# Teaching a small protein to grip HypA, one mutation at a time

The target is the hydrogenase maturation factor HypA from the Bacteroidota/Chlorobiota group, a protein that helps deliver nickel to hydrogenase enzymes. The binder is a 69-residue minibinder.

Target sequence: MHELSIVMGIINIAEDQARREGALAIEEIELEIGCLTTVEMAAFEAAWKQAVKATLLEHAVKMIERTPGRAACLECGEQFALNNLYDACPQCNSHLLNITQGKALRVRSLVIREDKPLHS

Starting binder sequence: QEPYYYAVPEYERGPDGRRYRAVREYEYKARFNGRPIIVKVRVYYADDDDDDDDDDARYKYVLDIEQEV

This is the structural model for those sequences.
């Protein structure tokens, strides 16, 4: 359910963008999915495969970058890679962290191909 | 918001290896799973796939829509 809801949101916004430009199909979609999210990639891919049927994304090439986690310590200011959501600052062992990367999904870009207008 | 058109070429290379030239940008209001958002769009045109007499044109739309999930 979590992954399906995310997938449906992506499809809806991608189609909205494509339709604003008058496109009938999307060739490529580029996504980032943070490594610190609760998104299970097998579930995401399964939901995607089913949900894109009969949409402008049905035949699109999907490219996904898994974005590594990063944090800044709120107590000492150290910035570092965060591999697990609940790890402490490596400098001062504080758990008071500002997670600056890896907790988000990003729809980066779409590529569409348009037939040349008959009388551009 | 009114589109902005680039006067000086700005290029980006896509994963398909094509060179894309920035041609315009604009923004609009939309919704992502019920949440109101502002979509800022940068539009690129693929120079090296250009068709003097072909019927194809390829565009890349950079959206950078971020959601915490």
């Amino acid at each position: 359910m979590h992954e399906l809801s995310i997938v449906m949101g992506i499809i809806n916004i991608a189609e909205d963008q494509a339709r604003r430009e008058g496109a009938l199909a999307i060739e490529e979609i580029e996504l980032e999915i943070g490594c610190l999210t609760t998104v299970e990639m097998a579930a995401f891919e399964a939901a995607w495969k089913q949900a894109v049927k009969a949409t402008l994304l049905e035949h699109a090439v999907k490219m996904i970058e898994r974005t590594p986690g990063r944090a800044a310590c709120l107590e000492c200011g150290e910035q570092f890679a965060l591999n697990n959501l609940y790890d402490a600052c490596p400098q001062c062992n504080s758990h008071l962290l500002n997670i600056t990367q890896g907790k988000a999904l990003r729809v980066r870009s779409l590529v569409i191909r348009e037939d040349k207008p008959l009388h551009s | 918001q009114e589109p902005y058109y680039y006067a000086v070429p700005e290029y980006e290379r896509g994963p398909d290896g094509r060179r894309y030239r920035a041609v315009r940008e604009y923004e609009y209001k939309a919704r992502f799973n019920g949440r109101p958002i502002i979509v800022k769009v940068r539009v690129y045109y693929a120079d090296d796939d250009d068709d003097d007499d072909d019927d194809d044109a390829r565009y890349k739309y950079v959206l950078d829509i971020e959601q915490e999930v």

Two surfaces of HypA form the site. One is a helical face running from Ser5 to Glu21, with greasy residues such as Ile6, Ile10 and Ile13 at one end and the polar Gln17 and charged Glu21 at the other. The second is a strand from Leu105 to Asp115, alongside which the binder's fourth strand lies, joined to it by backbone hydrogen bonds. Target residues Glu27, Glu28 and Met63 complete the site.

The structures and the effects of mutations are all computed, from models and interface scores, and nothing here was measured in an experiment. Each mutant is compared with the parent, meaning the best-ranked design up to that point.

## D53S + D54N + Y61R

What if two loop aspartates become Ser53 and Asn54, while Tyr61 on the fourth strand becomes arginine? This mutant is predicted to be deleterious. In the parent, Tyr61 hydrogen-bonds to the target's Glu21 and Glu114 and packs against Glu21 and Ile112. Arg61 forms salt bridges with both glutamates, but the pose shifts. Asp54 gives up its backbone hydrogen bond to the target's Lys116, and binder Asp56 loses its salt bridge with Arg113. Those losses may outweigh the new charge pairs, though the three mutations can't be separated. The parent stays.

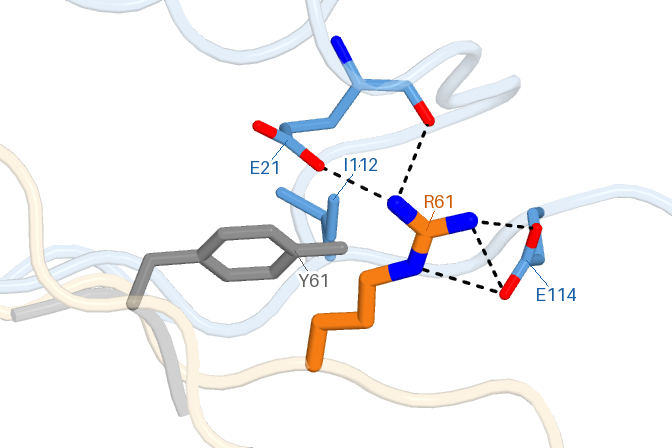
The Y61R mutation, with the old side chain in gray, the new one in orange and the target's Glu21, Ile112 and Glu114 in blue. These views use one predicted model apiece and draw its polar contacts as dashes; the discussion ignores those that don't recur across predictions.

## Y28P + F32T + R58Y

Can the second strand take Pro28 and Thr32 while the fourth takes Tyr58? This mutant ranks far worse. Tyr28 had touched the target's Gln17 and Arg20, and Phe32 had sat against Gly9, Ile10 and Ile13; their replacements hold no steady contact. Tyr58 still packs on Glu27 and Arg113 but can't keep arginine's salt bridge to Glu27. A likely contributor is the swap of a large aromatic ring for small, polar threonine on a greasy patch. The parent is unchanged.

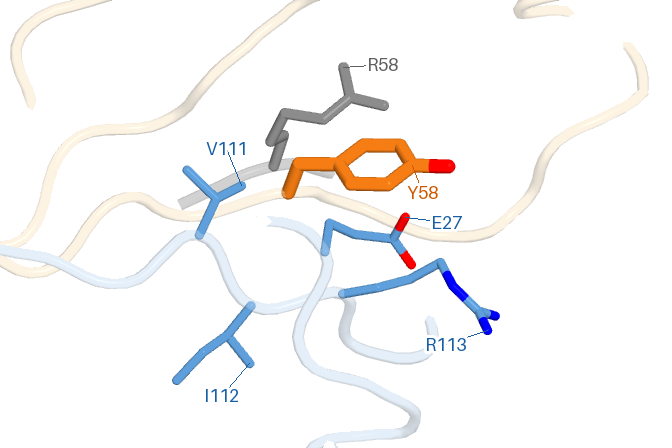
The R58Y mutation beside the target's Glu27, Val111, Ile112 and Arg113.

## D55G

Does the loop residue Asp55 need its side chain, given that it meets the target's Lys116 through its backbone? Glycine here is predicted to impair binding. The paired backbone hydrogen bonds with Lys116 disappear, leaving only faint contact with Asp115 and Lys116, and neighboring Asp54 loses its own backbone bond to Lys116. Asp53 does gain a salt bridge to that lysine. Glycine is the most flexible residue, so the loop may be held less firmly. The mutation is dropped.

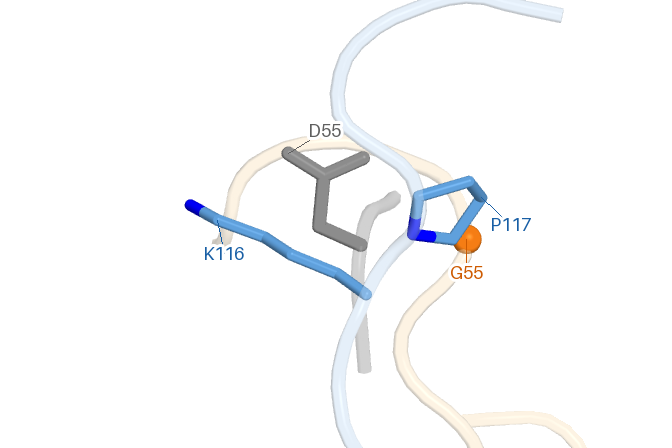
The D55G mutation beside the target's Lys116 and Pro117.

## E66W

Would a big aromatic ring do better than Glu66, near the end of the fourth strand? It is predicted to be deleterious, though only probably so. Glu66 packs on the target's Ala104 and Arg106 and forms a salt bridge with Arg106. Trp66 keeps just the packing on Arg106. Tryptophan has no negative charge to pair with that arginine, which may account for the drop. The parent keeps its glutamate.

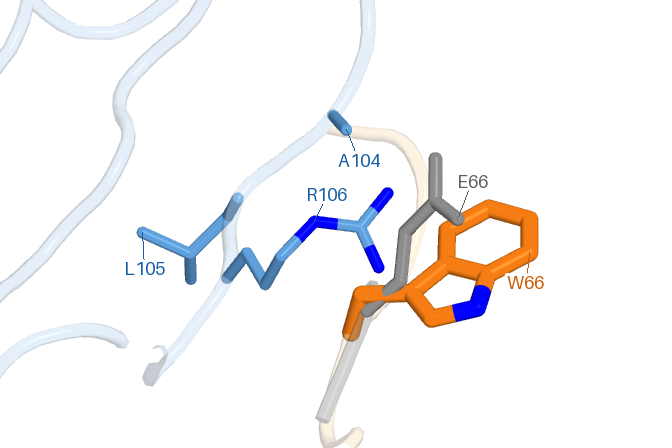
The E66W mutation beside the target's Ala104, Leu105 and Arg106.

## Y61L

Position 61 again: what if the tyrosine becomes a plain, greasy leucine? This mutant ranks better and becomes the new parent. Leu61 gives up the hydrogen bonds to the target's Glu21 and Glu114, yet it packs on Gln17, Glu21 and Ile112 and keeps the backbone pairing with Leu110. Binder Tyr26 also comes to rest on Glu21. The inference is that a nonpolar side chain suits this spot, next to Ile112, better than one that must satisfy polar partners.

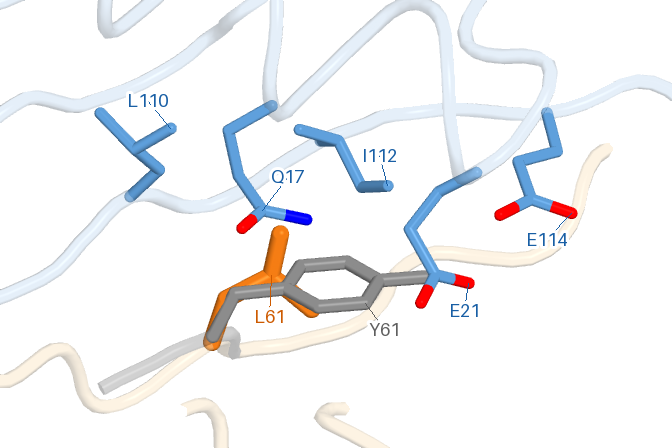
The Y61L mutation beside the target's Gln17, Glu21, Leu110, Ile112 and Glu114.

## V41A + L61I + L63I

If leucine works at 61, will isoleucine do at both 61 and 63, with Val41 on the third strand trimmed to alanine? The mutant is predicted to impair binding. Ile61 keeps every contact of Leu61, and Ile63 keeps those of Leu63 while adding Val107, so the contacts at these two positions don't explain the result. Elsewhere, Ala41 barely reaches the target's Gln17, where valine had packed, and binder Ile65 loses its contacts with Val107. The smaller side chain at 41 may contribute, but no single mutation can be blamed. Leu61 stays in the parent.

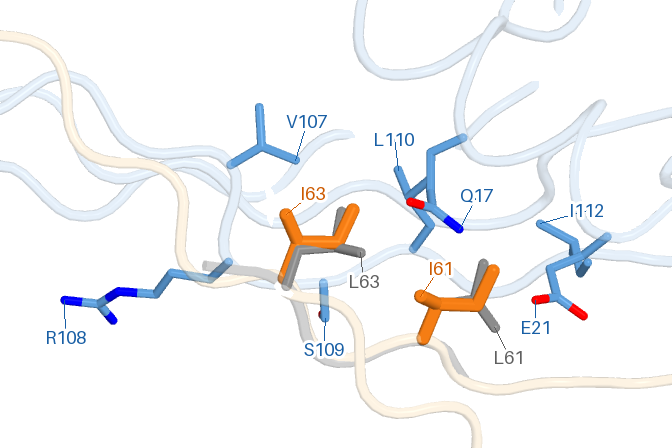
The L61I and L63I mutations beside the target's Gln17, Glu21, Val107, Arg108, Ser109, Leu110 and Ile112.

## F32I + L63W + E68I

Can Phe32 shrink to isoleucine while Leu63 grows to tryptophan and Glu68, in the closing loop, turns greasy? This one ranks far worse. In the parent, Phe32 packs on the target's Gly9, Ile10, Ile13 and Leu105, Leu63 on Gln17 and Leu110, and Glu68 on Lys103. The model of the mutant is too uncertain to read new contacts from, so the cause stays open. The parent carries on.

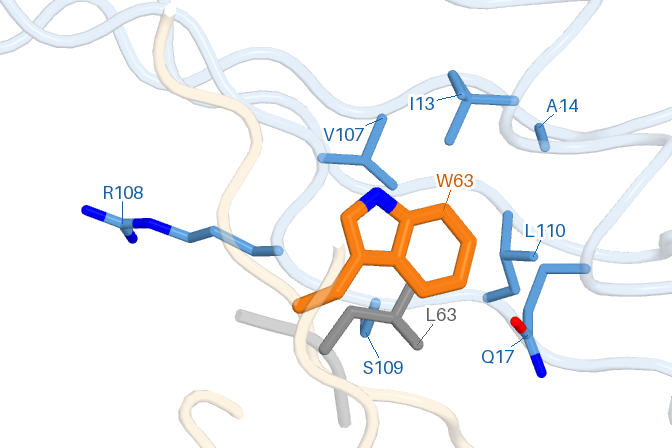
The L63W mutation beside the target's Ile13, Ala14, Gln17, Val107, Arg108, Ser109 and Leu110.

## A30V + R58P + L61E

What if Ala30 becomes valine, Arg58 proline and Leu61 glutamate? The combination is predicted to be strongly deleterious. Ala30 only grazes the target's Ile13 and Asp16, but Arg58 holds a salt bridge to Glu27, and Leu61 packs beside Glu21. Again no dependable pose emerges. Even so, a glutamate at 61 would put negative charge where the target already has Glu21, a plausible part of the problem. None of the three is kept.

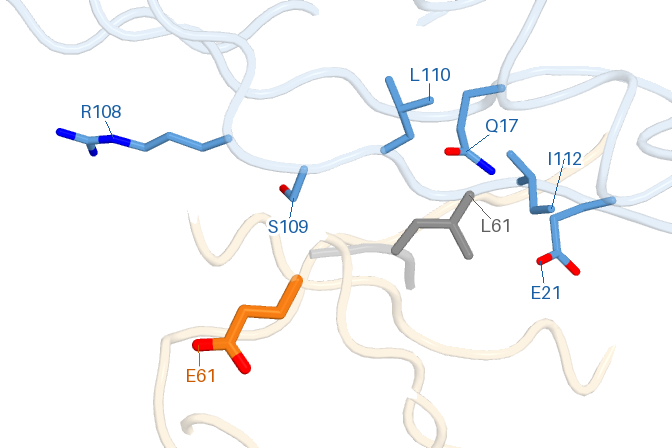
The L61E mutation, laid onto the earlier design's pose, beside the target's Gln17, Glu21, Arg108, Ser109, Leu110 and Ile112.

## P15S + D56Y + I65M

How about Ser15 in a loop, with Tyr56 and Met65 on the fourth strand? This trio is predicted to be beneficial, and all three mutations enter the parent. Pro15 had no steady contact; Ser15 hydrogen-bonds to the target's Glu28, partly through its backbone, and packs on Met63. Asp56 packed on Arg113 but sat near the like-charged Asp115, whereas Tyr56 packs on Arg113 and Glu114. Met65 trades contact with Ile13 and a backbone bond to Val107 for packing on Arg106 and Val107. Removing the negative charge near Asp115 may help, but the credit can't be divided.

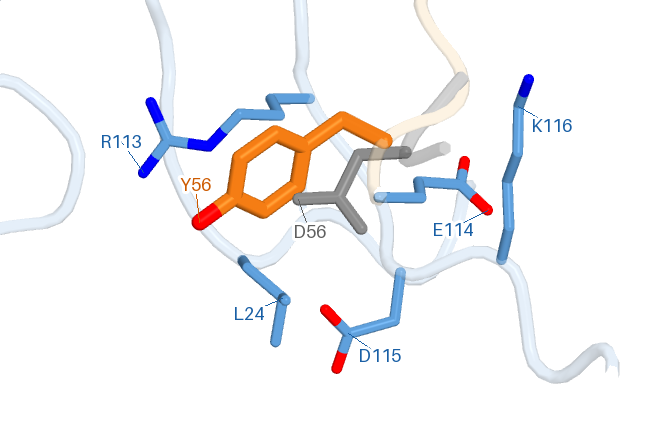
The D56Y mutation beside the target's Leu24, Arg113, Glu114, Asp115 and Lys116.

## Y56F + R58K + V62P

Do small-looking swaps on the fourth strand, to Phe56, Lys58 and Pro62, pass unnoticed? Far from it: the mutant ranks far worse. Phe56 still packs on the target's Arg113. Lys58, though also positive, loses the salt bridge to Glu27 and packs instead on Ser109 and Val111. Pro62 makes only faint contact, as Val62 did. Losing the charge pair with Glu27 is one likely cost, and proline is generally a poor fit within a strand. The parent stands.

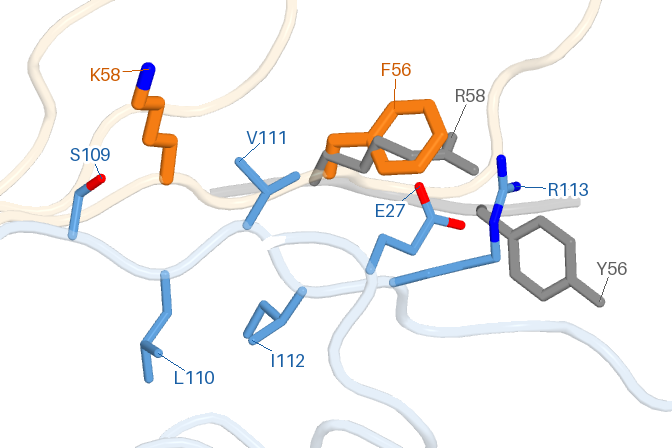
The Y56F and R58K mutations, with the old binder laid onto the new pose, beside the target's Glu27, Ser109, Leu110, Val111, Ile112 and Arg113.

## Y28R + D55G + A57E

D55G returns, now with Arg28 and Glu57: does the company change anything? This mutant is predicted to be neutral. Arg28 keeps a hydrogen bond to the target's Gln17 and gains a salt bridge with Asp16, but it also sits near the like-charged Arg20. Gly55 again loses its backbone pairing with Lys116, while Glu57 keeps its backbone bonds to Glu114 and packs on Lys116. Opposite charges at Glu57 and Lys116 might offset the loss at 55. With no gain, the parent remains.

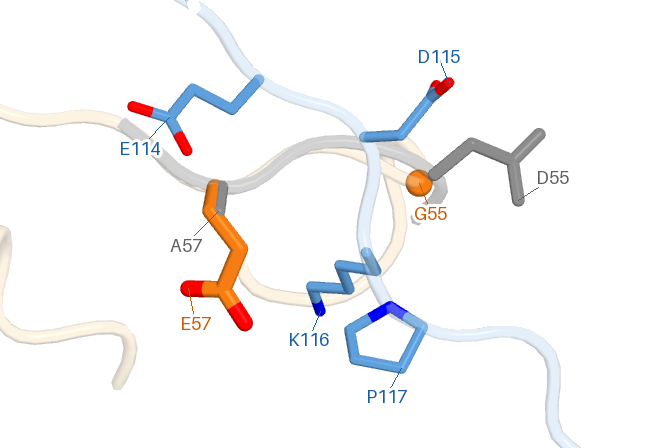
The A57E and D55G mutations beside the target's Glu114, Asp115, Lys116 and Pro117.

## N33L + A57E

What does Glu57 do when paired with a greasy Leu33 in the loop after the second strand? Binding is again predicted to be about the same. Asn33 barely met the target's Ile6; Leu33 packs on both Ile6 and Leu105, and Glu57 again packs on Lys116. Against that, Phe32 loses Leu105 and Arg58 loses its packing on Arg113. Gains and losses may simply cancel. Neither mutation is carried forward.

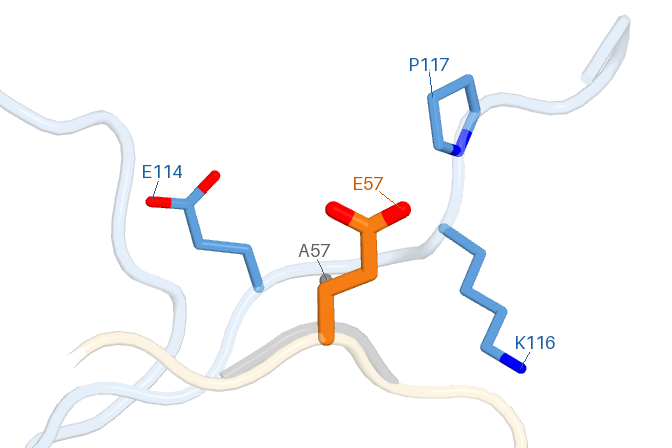
The A57E mutation beside the target's Glu114, Lys116 and Pro117.

## F32L + A57R + M65L

Could leucine stand in for Phe32 and Met65, with arginine at 57? This mutant ranks far worse. Leu32 reaches only the target's Ile13, having lost Gly9, Ile10 and Leu105. Leu65 merely grazes Arg106 and Val107, and Arg57 packs on the like-charged Lys116. Leucine's smaller size at 32 is a reasonable suspect, but not an isolated one. The parent is kept.

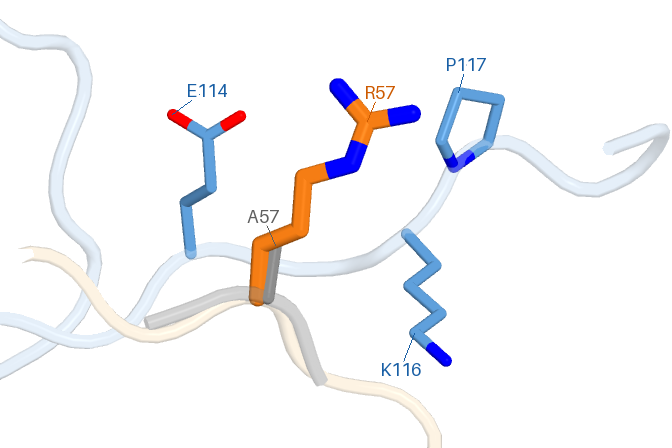
The A57R mutation beside the target's Glu114, Lys116 and Pro117.

## E2N

Does a change far from the interface matter? Glu2 lies in a loop near the binder's start, and asparagine there is predicted to be neutral. Neither residue has a steady contact with the target, which fits the lack of effect. The parent keeps Glu2.

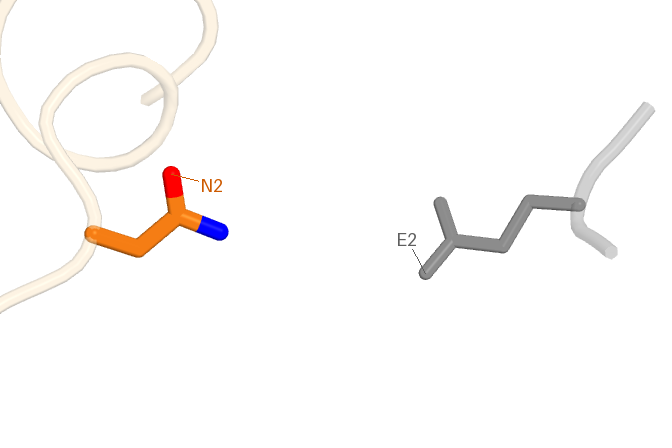
The E2N mutation, with the old binder laid onto the new pose and no target residue close enough to be drawn.

## F32H + V62S

Is a ring enough at position 32, if it is histidine's, with Ser62 alongside? The pair is predicted to impair binding badly. His32 still packs on the target's Gly9 and Ile13 but loses Ile10 and Leu105. Ser62 makes the same faint contacts as Val62. Histidine's ring is smaller and more polar than phenylalanine's, which may suit this greasy patch poorly. The parent goes on unchanged.

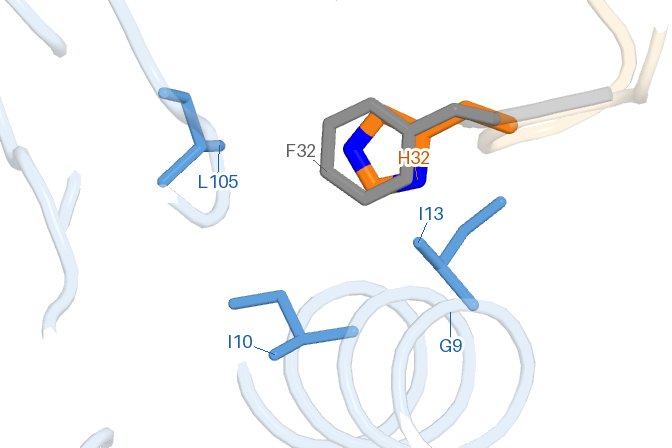
The F32H mutation beside the target's Gly9, Ile10, Ile13 and Leu105.

## L61A

How much of Leu61 is really needed? Cutting it back to alanine, with nothing else changed, ranks worse. Ala61 keeps the backbone pairing with the target's Leu110 and some packing on Gln17, but loses its packing on Glu21, Leu110 and Ile112. The small side chain probably leaves too little nonpolar surface in contact. Leucine stays.

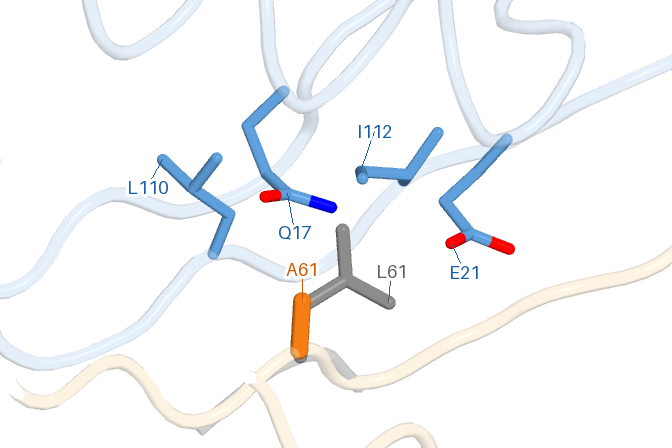
The L61A mutation beside the target's Gln17, Glu21, Leu110 and Ile112.

## K60F

Next door, would phenylalanine improve on Lys60, which packs only on the target's Val111? It is predicted to be strongly deleterious. The pose shifts, and Phe60 takes over the neighborhood of Leu61: Gln17, Glu21, Leu110 and Ile112, along with the backbone pairing to Leu110. Ser15 and Asp16 lose their hydrogen bonds to Glu28. A large greasy side chain here seems to compete with Leu61 for the same surface. Lys60 remains in the parent.

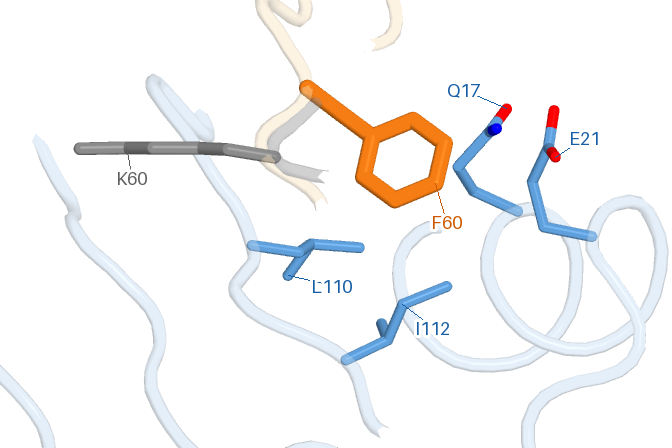
The K60F mutation, with the old binder laid onto the new pose, beside the target's Gln17, Glu21, Leu110 and Ile112.

## F32S + Y56F + A57M

What if Phe32 becomes serine, Tyr56 phenylalanine and Ala57 methionine? This mutant ranks far worse. Ser32 hardly touches the target's Ile13, Phe56 keeps Arg113 but not Glu114, and Met57 adds packing on Lys116. Serine is small and polar, so the greasy patch is probably left largely uncovered, though the other two mutations may also matter. The parent holds.

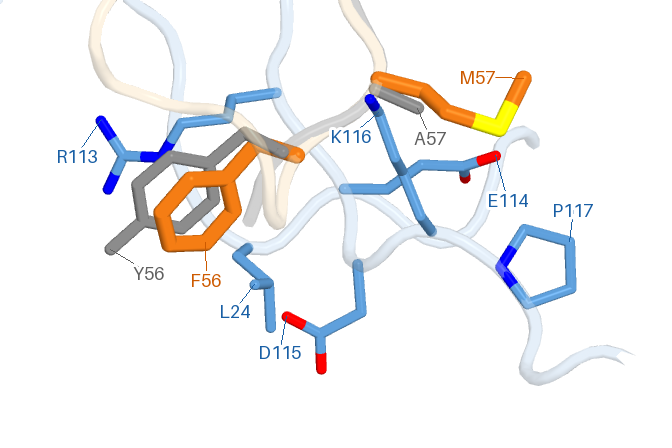
The Y56F and A57M mutations beside the target's Leu24, Arg113, Glu114, Asp115, Lys116 and Pro117.

## G14D + N33L

Leu33 comes back, this time with Asp14 at the end of the first strand: is that a better pairing? It is predicted to improve binding, and both mutations join the parent. Leu33 again packs on the target's Ile6 and Leu105, a sensible match of nonpolar surfaces. Asp14 is harder to explain, since it sits near the like-charged Glu28 and Asp16 loses its backbone hydrogen bond there. The contacts don't show what it adds, and the pair can't be split.

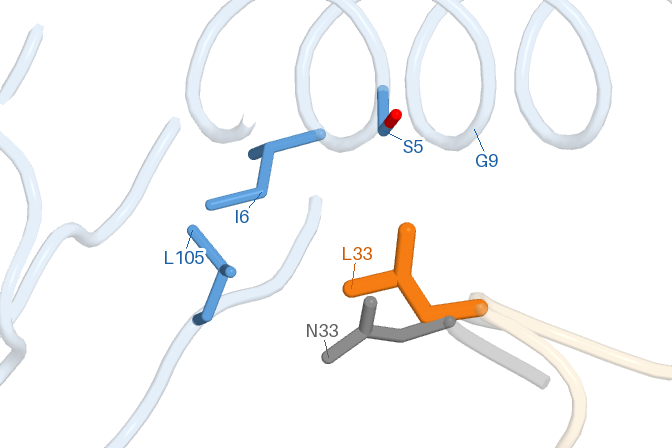
The N33L mutation beside the target's Ser5, Ile6, Gly9 and Leu105.

## The final design

That last mutant is the overall best, ranking far better than the starting design. It carries G14D, P15S, N33L, D56Y, Y61L and I65M.

Final binder sequence: QEPYYYAVPEYERDSDGRRYRAVREYEYKARFLGRPIIVKVRVYYADDDDDDDDDYARYKLVLDMEQEV

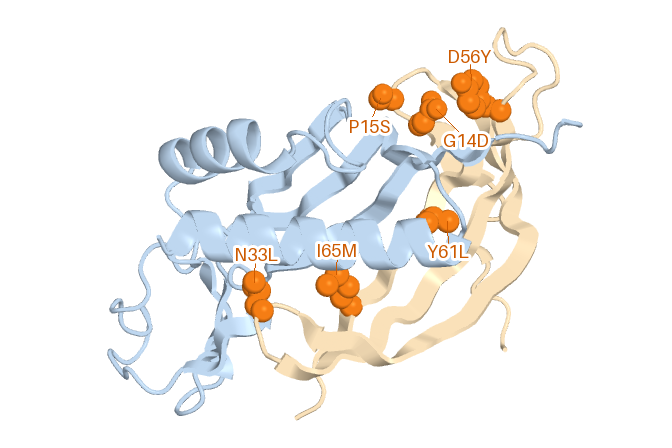
The whole final complex, with the target in pale blue, the binder in pale orange and the side chains that differ from the start as orange spheres.

## What this target wants from a binder

The clearest lesson is at position 61, facing the target's Gln17, Glu21, Leu110 and Ile112. The predictions favor leucine: it beats tyrosine and alanine in single swaps, while arginine, isoleucine and glutamate all appear in losing combinations. Next to it, position 60 should stay lysine rather than become a bulky aromatic.

Position 32 covers the greasy patch of Gly9, Ile10 and Ile13, and phenylalanine looks like the right choice. Threonine, isoleucine, leucine, histidine and serine all sit in mutants that rank far worse, though never alone. Leucine at 33 extends that nonpolar contact to Ile6 and Leu105, but it is neutral in one pairing and beneficial in another, so its own share is uncertain.

At 58, arginine is the safest choice for its salt bridge with Glu27; tyrosine, proline and even lysine appear only in heavily losing combinations. Tyrosine at 56, serine at 15 and methionine at 65 arrived together in a better-ranked mutant and deserve only shared credit. In the loop that meets Lys116, Asp55 is worth keeping, since glycine alone ranks worse, although one combination tolerates it.

The predictions advise against polar or undersized side chains on the greasy patch, and against proline in the binder's strands, where it turns up only in heavily losing mixtures. They also warn that an added charge pair is no guarantee: Arg61 gains two, and its mutant still ranks worse.